Side-chain swaps in a minibinder against an archaeal rubrerythrin-domain protein

The target was the rubrerythrin diiron-binding domain-containing protein from a Nitrososphaerales archaeon.

Target sequence: MGTADDLSKYLYCSAILEEEVAKAYQKISEKVSDKEVAYLLEYIAKDSFKHAVAFKALTIHLKHQINYGDCVKMMGEAWVKAIEEAKRYAARDDEVTLSELKRILQEFESYEGYASEEYLTILYTEVVKLLTDHYNIDLQDYKTLVEWIIEDEKRHIQILTLIKRRIAEQAA

Starting binder sequence: MKKVISDVVKFTEKLAKEKGIDAEKVVKDIKSLPDDVSPISLLPKVFFALKSSGFSKKNVAEVLEFLKELLKSQ

Predicted structure:
Amino acid sequence: MGTADDLSKYLYCSAILEEEVAKAYQKISEKVSDKEVAYLLEYIAKDSFKHAVAFKALTIHLKHQINYGDCVKMMGEAWVKAIEEAKRYAARDDEVTLSELKRILQEFESYEGYASEEYLTILYTEVVKLLTDHYNIDLQDYKTLVEWIIEDEKRHIQILTLIKRRIAEQAA
Amino acid sequence: MKKVISDVVKFTEKLAKEKGIDAEKVVKDIKSLPDDVSPISLLPKVFFALKSSGFSKKNVAEVLEFLKELLKSQ
Repeated sequence: MGTADDLSKYLYCSAILEEEVAKAYQKISEKVSDKEVAYLLEYIAKDSFKHAVAFKALTIHLKHQINYGDCVKMMGEAWVKAIEEAKRYAARDDEVTLSELKRILQEFESYEGYASEEYLTILYTEVVKLLTDHYNIDLQDYKTLVEWIIEDEKRHIQILTLIKRRIAEQAA
Repeated sequence: MKKVISDVVKFTEKLAKEKGIDAEKVVKDIKSLPDDVSPISLLPKVFFALKSSGFSKKNVAEVLEFLKELLKSQ
């Protein structure tokens, strides 16, 4: 099984994760009463939905069928935990107070938070570098799109920092 | 990938000793990877093993950079 097949699996499984993360951020944004925080969370959610579409588009040219079991094998148990964590937050229907949001964001960034934007940024950066630098996979038409996704993930970290600062200011 | 896995385990053990981190679980997780693991799959699996084991973000980056250099030498 060649590098192109592994790339197809990676991109598809990444799309599934981005979609579930997007649903989590979207739900939280709908349940927070602070309008500015809600809009910033929705910004992240909309970007994550776009990333899921982009990754799926990148797999269309590889014409390979990927199922859930393929993702478990390719990405490992941590991917499963990240999916489950995102689904748990996406299923939340209660209002989210700023105190609860602080805890939720800490969980995303904690030692056990598998859906953290920082770790997603690292994973995408390292895989793109390996693909372009060593395996000579030419992403020509899609290189810029992948680079935009990486920059978006870095921006999401900055947005989350801004939200945490706003939460701290309101608690004072 | 047997040689690559062995080498990244050795590097991780050395780094963990320098930083006072208990590497037992991360080493076990990395050693359990199959000899035919894809290079693309190896990176995220090592990353998540390290994330769960108390390595700082800087030290995780050091291990991943070492692993990338090993993969390039294939």

All structures and effects on binding were computed, not measured.

The first variant changed binder proline 39 to alanine. This proline began the binder's third helix and lay against target Tyr135. The variant was predicted to bind worse and had no reliable binding pose. The ring may have been needed to cover the tyrosine or to shape the start of the helix.

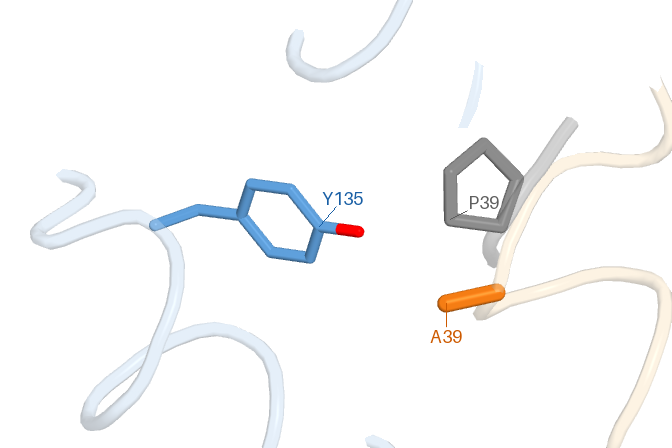
Proline 39 to alanine beside target Tyr135, with the old side chain gray, the new one orange and target residues blue. Here and below, any dashes link polar atoms that lie close in one sampled model; the text follows the consensus of the predictions, so the two can differ.

Next, binder leucine 43 to isoleucine was paired with glycine 54 to glutamate. The leucine, in helix three, touched target Leu130, while the loop glycine only grazed target Tyr111. The pair was predicted to be tolerated, and the starting sequence remained the working design. Ile43 met target Glu126 and Leu130, and Glu54 found no lasting partner. Isoleucine probably preserved a similar nonpolar surface.

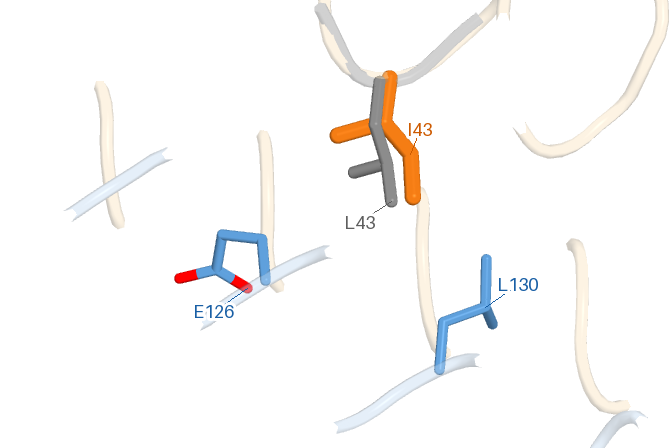
Leucine 43 to isoleucine, with target Glu126 and Leu130.

Binder serine 38 to arginine was combined with leucine 43 to phenylalanine. The serine, just before helix three, hydrogen-bonded to target Asp6, and the leucine rested on target Leu130. Predicted affinity decreased, and placement on the target became uncertain. Although arginine can pair with aspartate, either larger side chain may have crowded the interface.

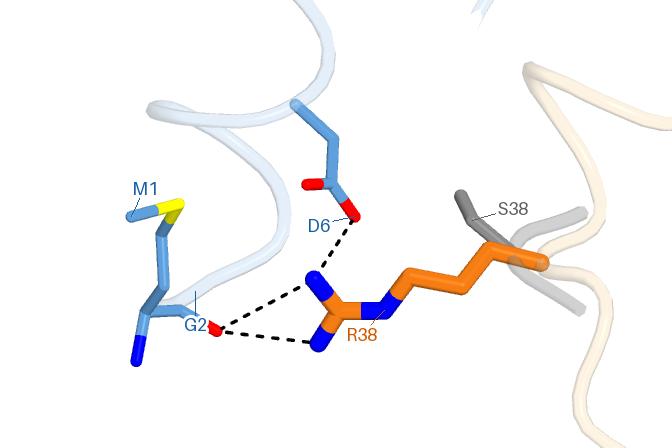
Serine 38 to arginine, with target Met1, Gly2 and Asp6.

Another variant carried binder isoleucine 40 to tyrosine and leucine 64 to histidine. The isoleucine sat among target Thr3, Asp6, Leu7, Tyr10 and Leu131, whereas the leucine, in helix four, brushed target Ile122 and Glu126. These swaps were predicted to weaken binding and gave no dependable pose. Tyrosine may have been too bulky for the enclosed site, though histidine could also have contributed.

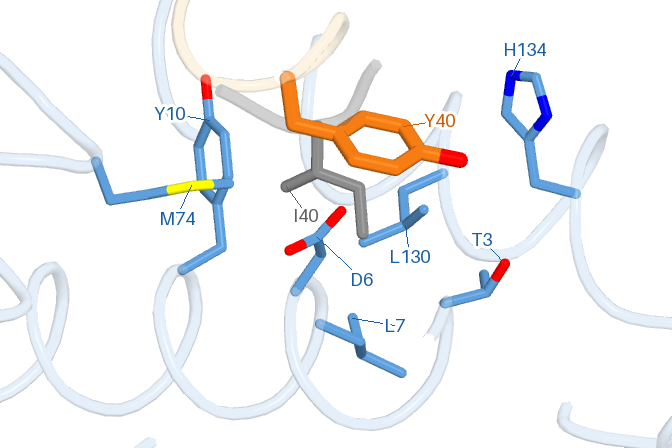
Isoleucine 40 to tyrosine, with target residues including Asp6, Leu7, Tyr10 and Met74.

Further along helix three, binder phenylalanine 48 to isoleucine accompanied lysine 51 to asparagine. The phenylalanine contacted target Ala78 and Tyr114, and the lysine lay along target Tyr119 and hydrogen-bonded to the Gly113 backbone. The combination was predicted to be damaging. No convincing complex emerged, but shortening both side chains may have left this patch poorly covered.

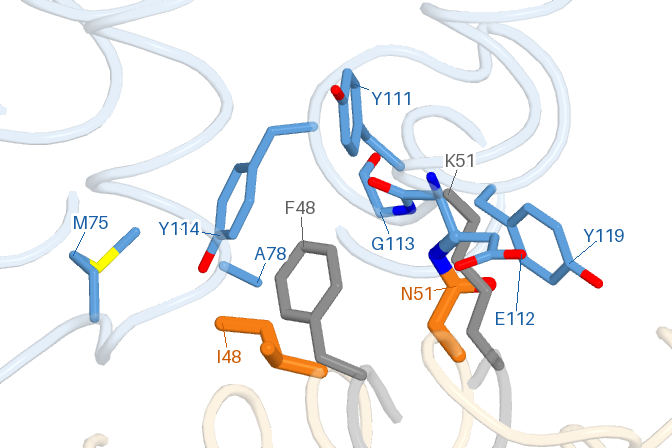
Phenylalanine 48 to isoleucine and lysine 51 to asparagine, with target residues including Ala78, Gly113, Tyr114 and Tyr119.

In helix four, binder alanine 61 to leucine was tested with lysine 68 to arginine. The alanine had no regular contact, while the lysine formed a salt bridge with target Glu126 near the like-charged Lys129. This variant was predicted to bind better and became the working design. Leu61 reached target Ile122, and Arg68 bridged target Glu126 and Asp133 while lying against Lys129. Added nonpolar contact and arginine's broader charged group could each have helped.

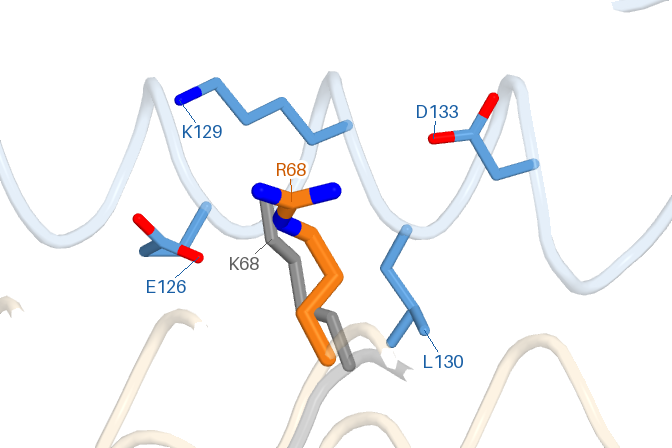
Lysine 68 to arginine, with target Glu126, Lys129, Leu130 and Asp133.

Binder proline 44 to valine was then joined with lysine 57 to proline. Pro44, within helix three, touched target Tyr10 and Met75. Lys57, at the start of helix four, touched target Tyr111 and formed a salt bridge with Glu118. Predicted affinity increased greatly, and both swaps were kept. Val44 retained the same partners, Pro57 settled against target Glu118 and Tyr119, and binder Phe55 and Val60 also engaged that tyrosine. Proline disrupts backbone hydrogen bonding inside a helix but suits its first turn, so either swap may have steadied the binding face.

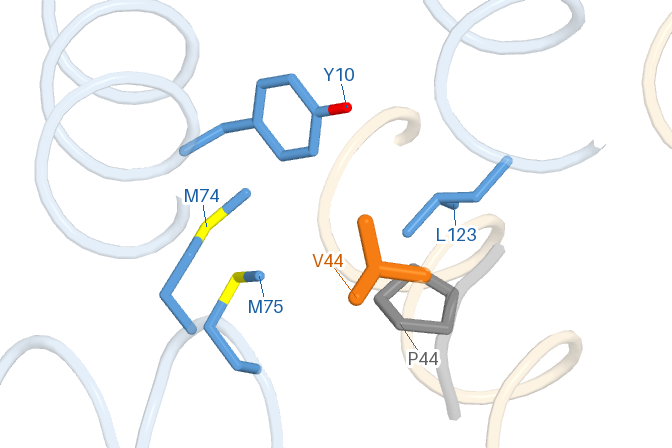
Proline 44 to valine, with target Tyr10, Met74, Met75 and Leu123.

The following variant introduced binder isoleucine 40 to leucine and phenylalanine 48 to aspartate. At this stage the isoleucine contacted target Asp6, Leu7, Tyr10, Met74 and Leu131, and the phenylalanine touched target Ala78 and Trp79. The pair was expected to enhance affinity and entered the working design. Leu40 traded target Tyr10 and Leu131 for Val127 and Leu130, and its backbone hydrogen-bonded to Tyr135. Asp48 hydrogen-bonded to the backbone of target Glu77 and Ala78, and binder Lys25 gained a salt bridge with that glutamate. A carboxylate suits the free amide groups at a helix start such as this one, although the repacking at position 40 could equally explain the gain.

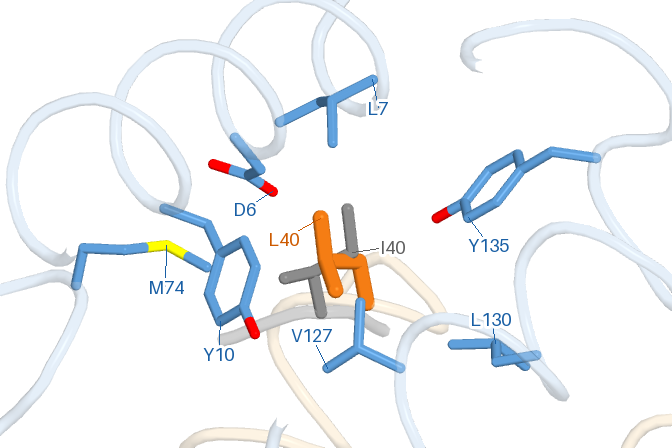
Isoleucine 40 to leucine, with target residues including Leu7, Met74, Val127, Leu130 and Tyr135.

Binder leucine 43 to histidine was examined with leucine 64 to valine. Leu43 now lay against target Glu126, Val127 and Leu130, and Leu64 also met Glu126. The variant was predicted to bind far worse and lacked a credible pose. A polar ring probably suited the largely nonpolar site poorly, and valine may have lacked reach.

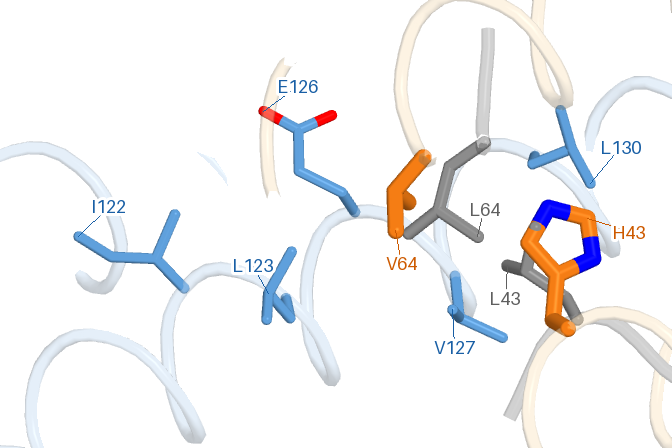
Leucine 43 to histidine and leucine 64 to valine, with target Ile122, Leu123, Glu126, Val127 and Leu130.

Two further swaps were binder leucine 61 to valine and arginine 68 to methionine. The leucine covered target Ile122 and Glu126, and the arginine paired with target Glu126 and Asp133. Together they were expected to reduce affinity sharply, and the binding mode was unresolved. Neutral methionine could not form salt bridges, and valine may have left a gap.

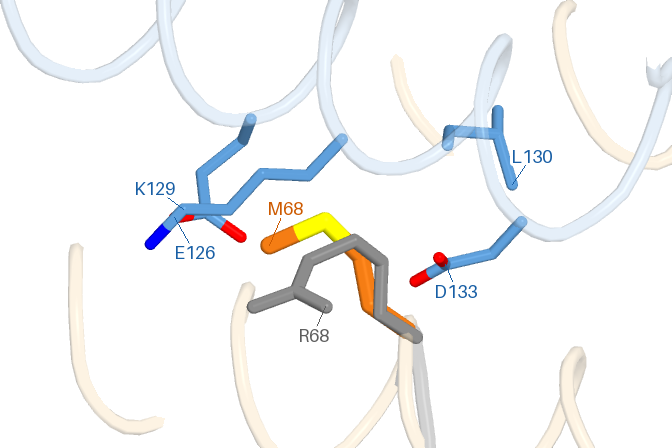
Arginine 68 to methionine, overlaid on the working design's pose, with target Glu126, Lys129, Leu130 and Asp133.

Binder serine 56 to glycine altered a loop residue that only skimmed target Tyr119. Predicted affinity was essentially unchanged, and the swap was not adopted. Glycine made similarly faint contact, suggesting that the serine side chain contributed little.

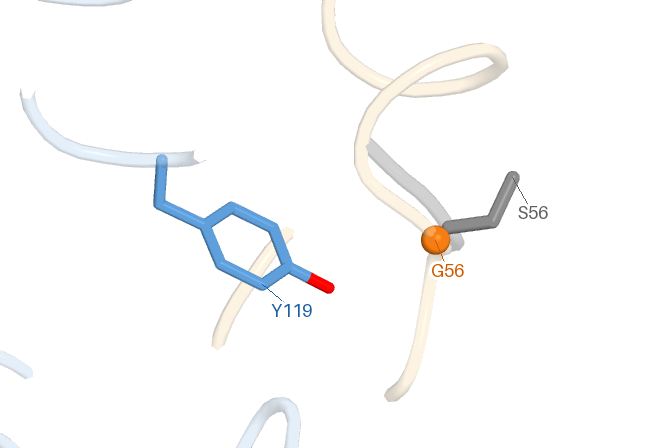
Serine 56 to glycine, with target Tyr119.

Binder aspartate 48 to phenylalanine came with serine 73 to glutamine. The aspartate touched target Gly76 and bonded to the Glu77 and Ala78 backbone, while the serine had no consistent partner. The swaps were predicted to be tolerated, without displacing the working design. Phe48 lay against target Ala78, Trp79 and Leu123, Gln73 stayed free, and the salt bridge from binder Lys25 disappeared. Aromatic packing apparently made up for the lost polar contacts.

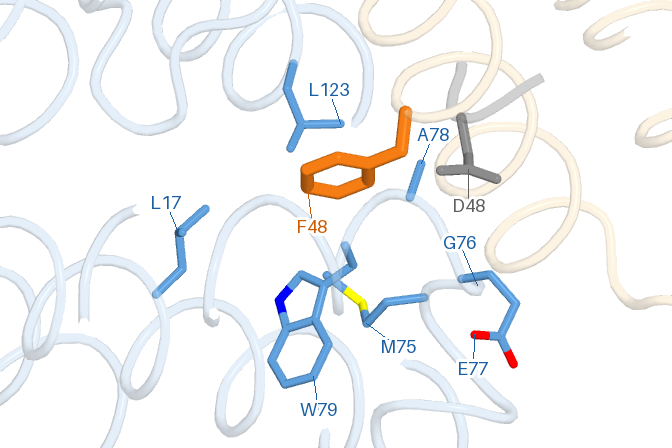
Aspartate 48 to phenylalanine, with target residues including Gly76, Glu77, Ala78, Trp79 and Leu123.

Another pairing was binder lysine 45 to leucine with leucine 61 to phenylalanine. The lysine hydrogen-bonded to the target Lys73 backbone, and the leucine contacted target Ile122 and Glu126. This was predicted to weaken binding severely. Leu45 touched target Met75 instead, Phe61 kept the same partners, and binder Lys25 lost its salt bridge. The missing polar bonds or the ring's bulk may have been responsible.

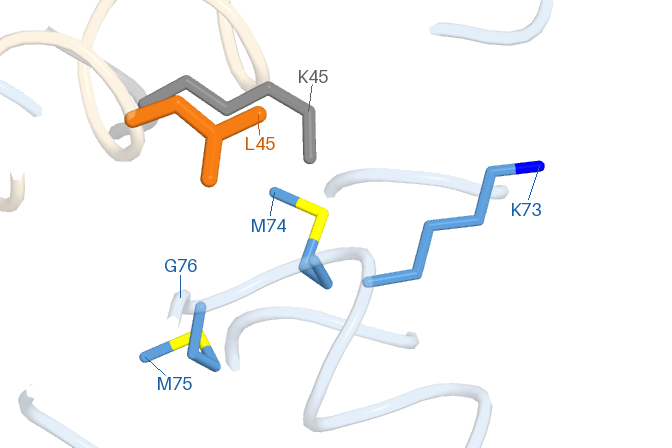
Lysine 45 to leucine, with target Lys73, Met74, Met75 and Gly76.

Binder leucine 40 to phenylalanine was combined with lysine 72 to methionine. The leucine nestled among target Asp6, Leu7, Met74, Val127 and Leu130, and the lysine, late in helix four, touched target Asp133. Predicted affinity decreased steeply, with no trustworthy pose. As with tyrosine, an aromatic ring may have overfilled the site at position 40, though removing a positive charge near the aspartate could also have mattered.

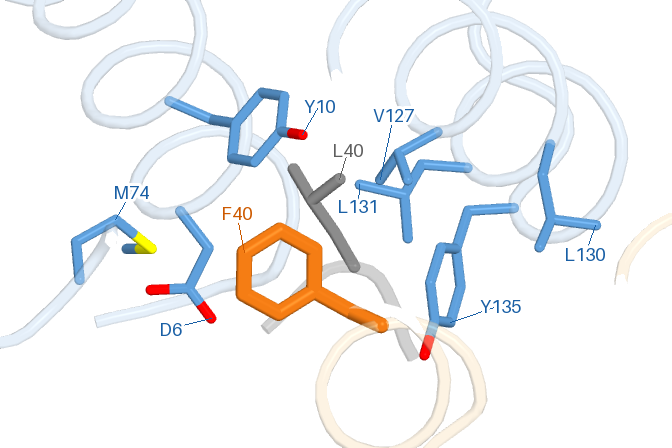
Leucine 40 to phenylalanine, with target residues including Asp6, Met74, Val127 and Leu130.

Within helix three, binder leucine 43 to glutamate accompanied phenylalanine 47 to histidine. The leucine met target Glu126, Val127 and Leu130, and the phenylalanine sat among target Tyr114, Tyr119 and Leu123. The variant was predicted to bind much worse and could not be placed reliably. Both swaps put polar groups against largely hydrophobic surface, and Glu43 may have been repelled by target Glu126.

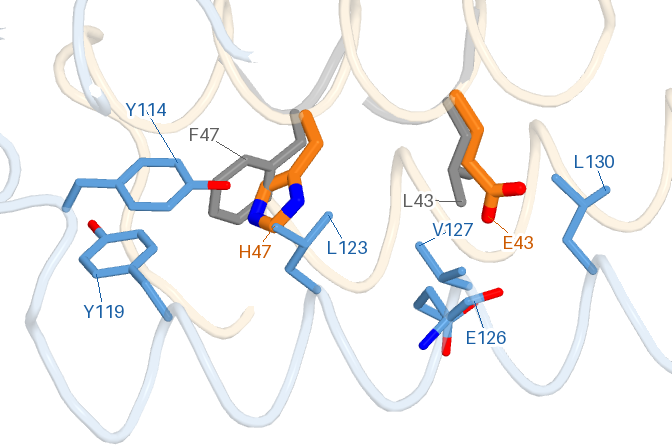
Leucine 43 to glutamate and phenylalanine 47 to histidine, overlaid on the working design's pose, with target residues including Tyr119, Leu123, Glu126 and Leu130.

In helix four, binder leucine 61 to tyrosine was tried with glutamate 65 to proline. The leucine touched target Ile122 and Glu126, and the glutamate lay near the like-charged Glu126. The pair was predicted to be highly damaging. The binder shifted, Tyr61 kept only target Ile122, Pro65 had no stable contact, and binder Ser38 lost its hydrogen bond. A mid-helix proline or the larger ring probably outweighed any relief of charge repulsion.

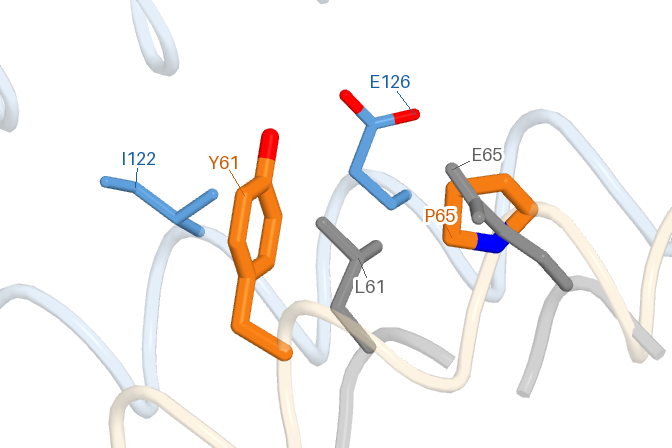
Leucine 61 to tyrosine and glutamate 65 to proline, with target Ile122 and Glu126.

Binder lysine 51 to valine replaced a residue that lay against target Tyr114 and Tyr119 and hydrogen-bonded to the Gly113 backbone. The swap was predicted to be advantageous and was retained. Val51 fitted against target Ala78, Gly113 and Tyr119. The hydrogen bond was evidently dispensable, and a compact nonpolar group probably suited this patch better than lysine or the asparagine tried earlier.

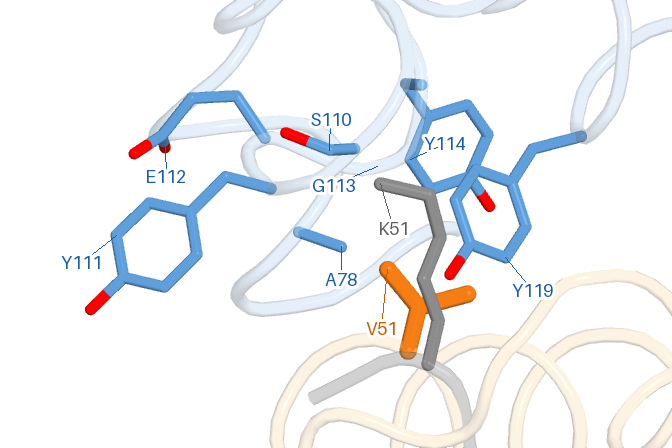
Lysine 51 to valine, with target residues including Ala78, Gly113, Tyr114 and Tyr119.

That variant was the best overall and was predicted to bind far better than the start, with a confidently modelled interface. It carried Leu40, Val44, Asp48, Val51, Pro57, Leu61 and Arg68.

Final binder sequence: MKKVISDVVKFTEKLAKEKGIDAEKVVKDIKSLPDDVSPLSLLVKVFDALVSSGFSPKNVLEVLEFLRELLKSQ

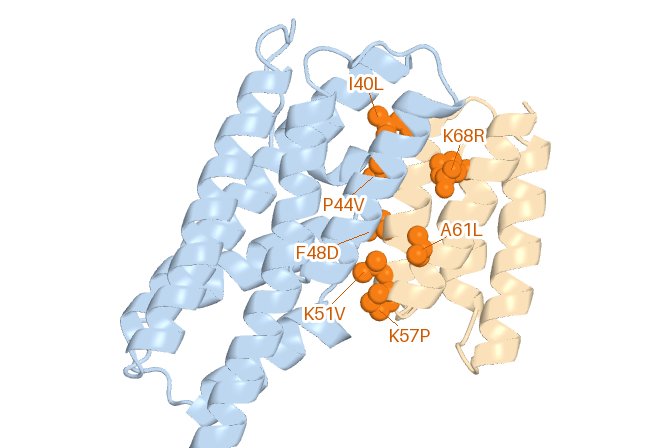
The final complex, with the target pale blue, the binder pale orange and side chains that differ from the start as orange spheres.

Overall, the predictions favored a nonpolar face on binder helix three: Pro39 against target Tyr135, Leu40 between target Leu7, Met74 and Leu130, leucine or isoleucine at 43, Val44 against target Met75, and Phe47 and Val51 around target Tyr119. Position 48 accepted either aspartate for backbone hydrogen bonds or phenylalanine for packing. In helix four, they favored Pro57 beside target Tyr119, Leu61 on target Ile122, and Arg68 paired with target Glu126. Binder Ser38 and Lys45 supplied hydrogen bonds at the edge.

The predictions disfavored alanine at binder position 39, aromatic rings at 40, 43 or 61, polar groups at 43 or 47, proline at 65, and loss of the charge at 68. Apart from the results at 39 and 51, these preferences came from paired swaps, so individual contributions remained inferences.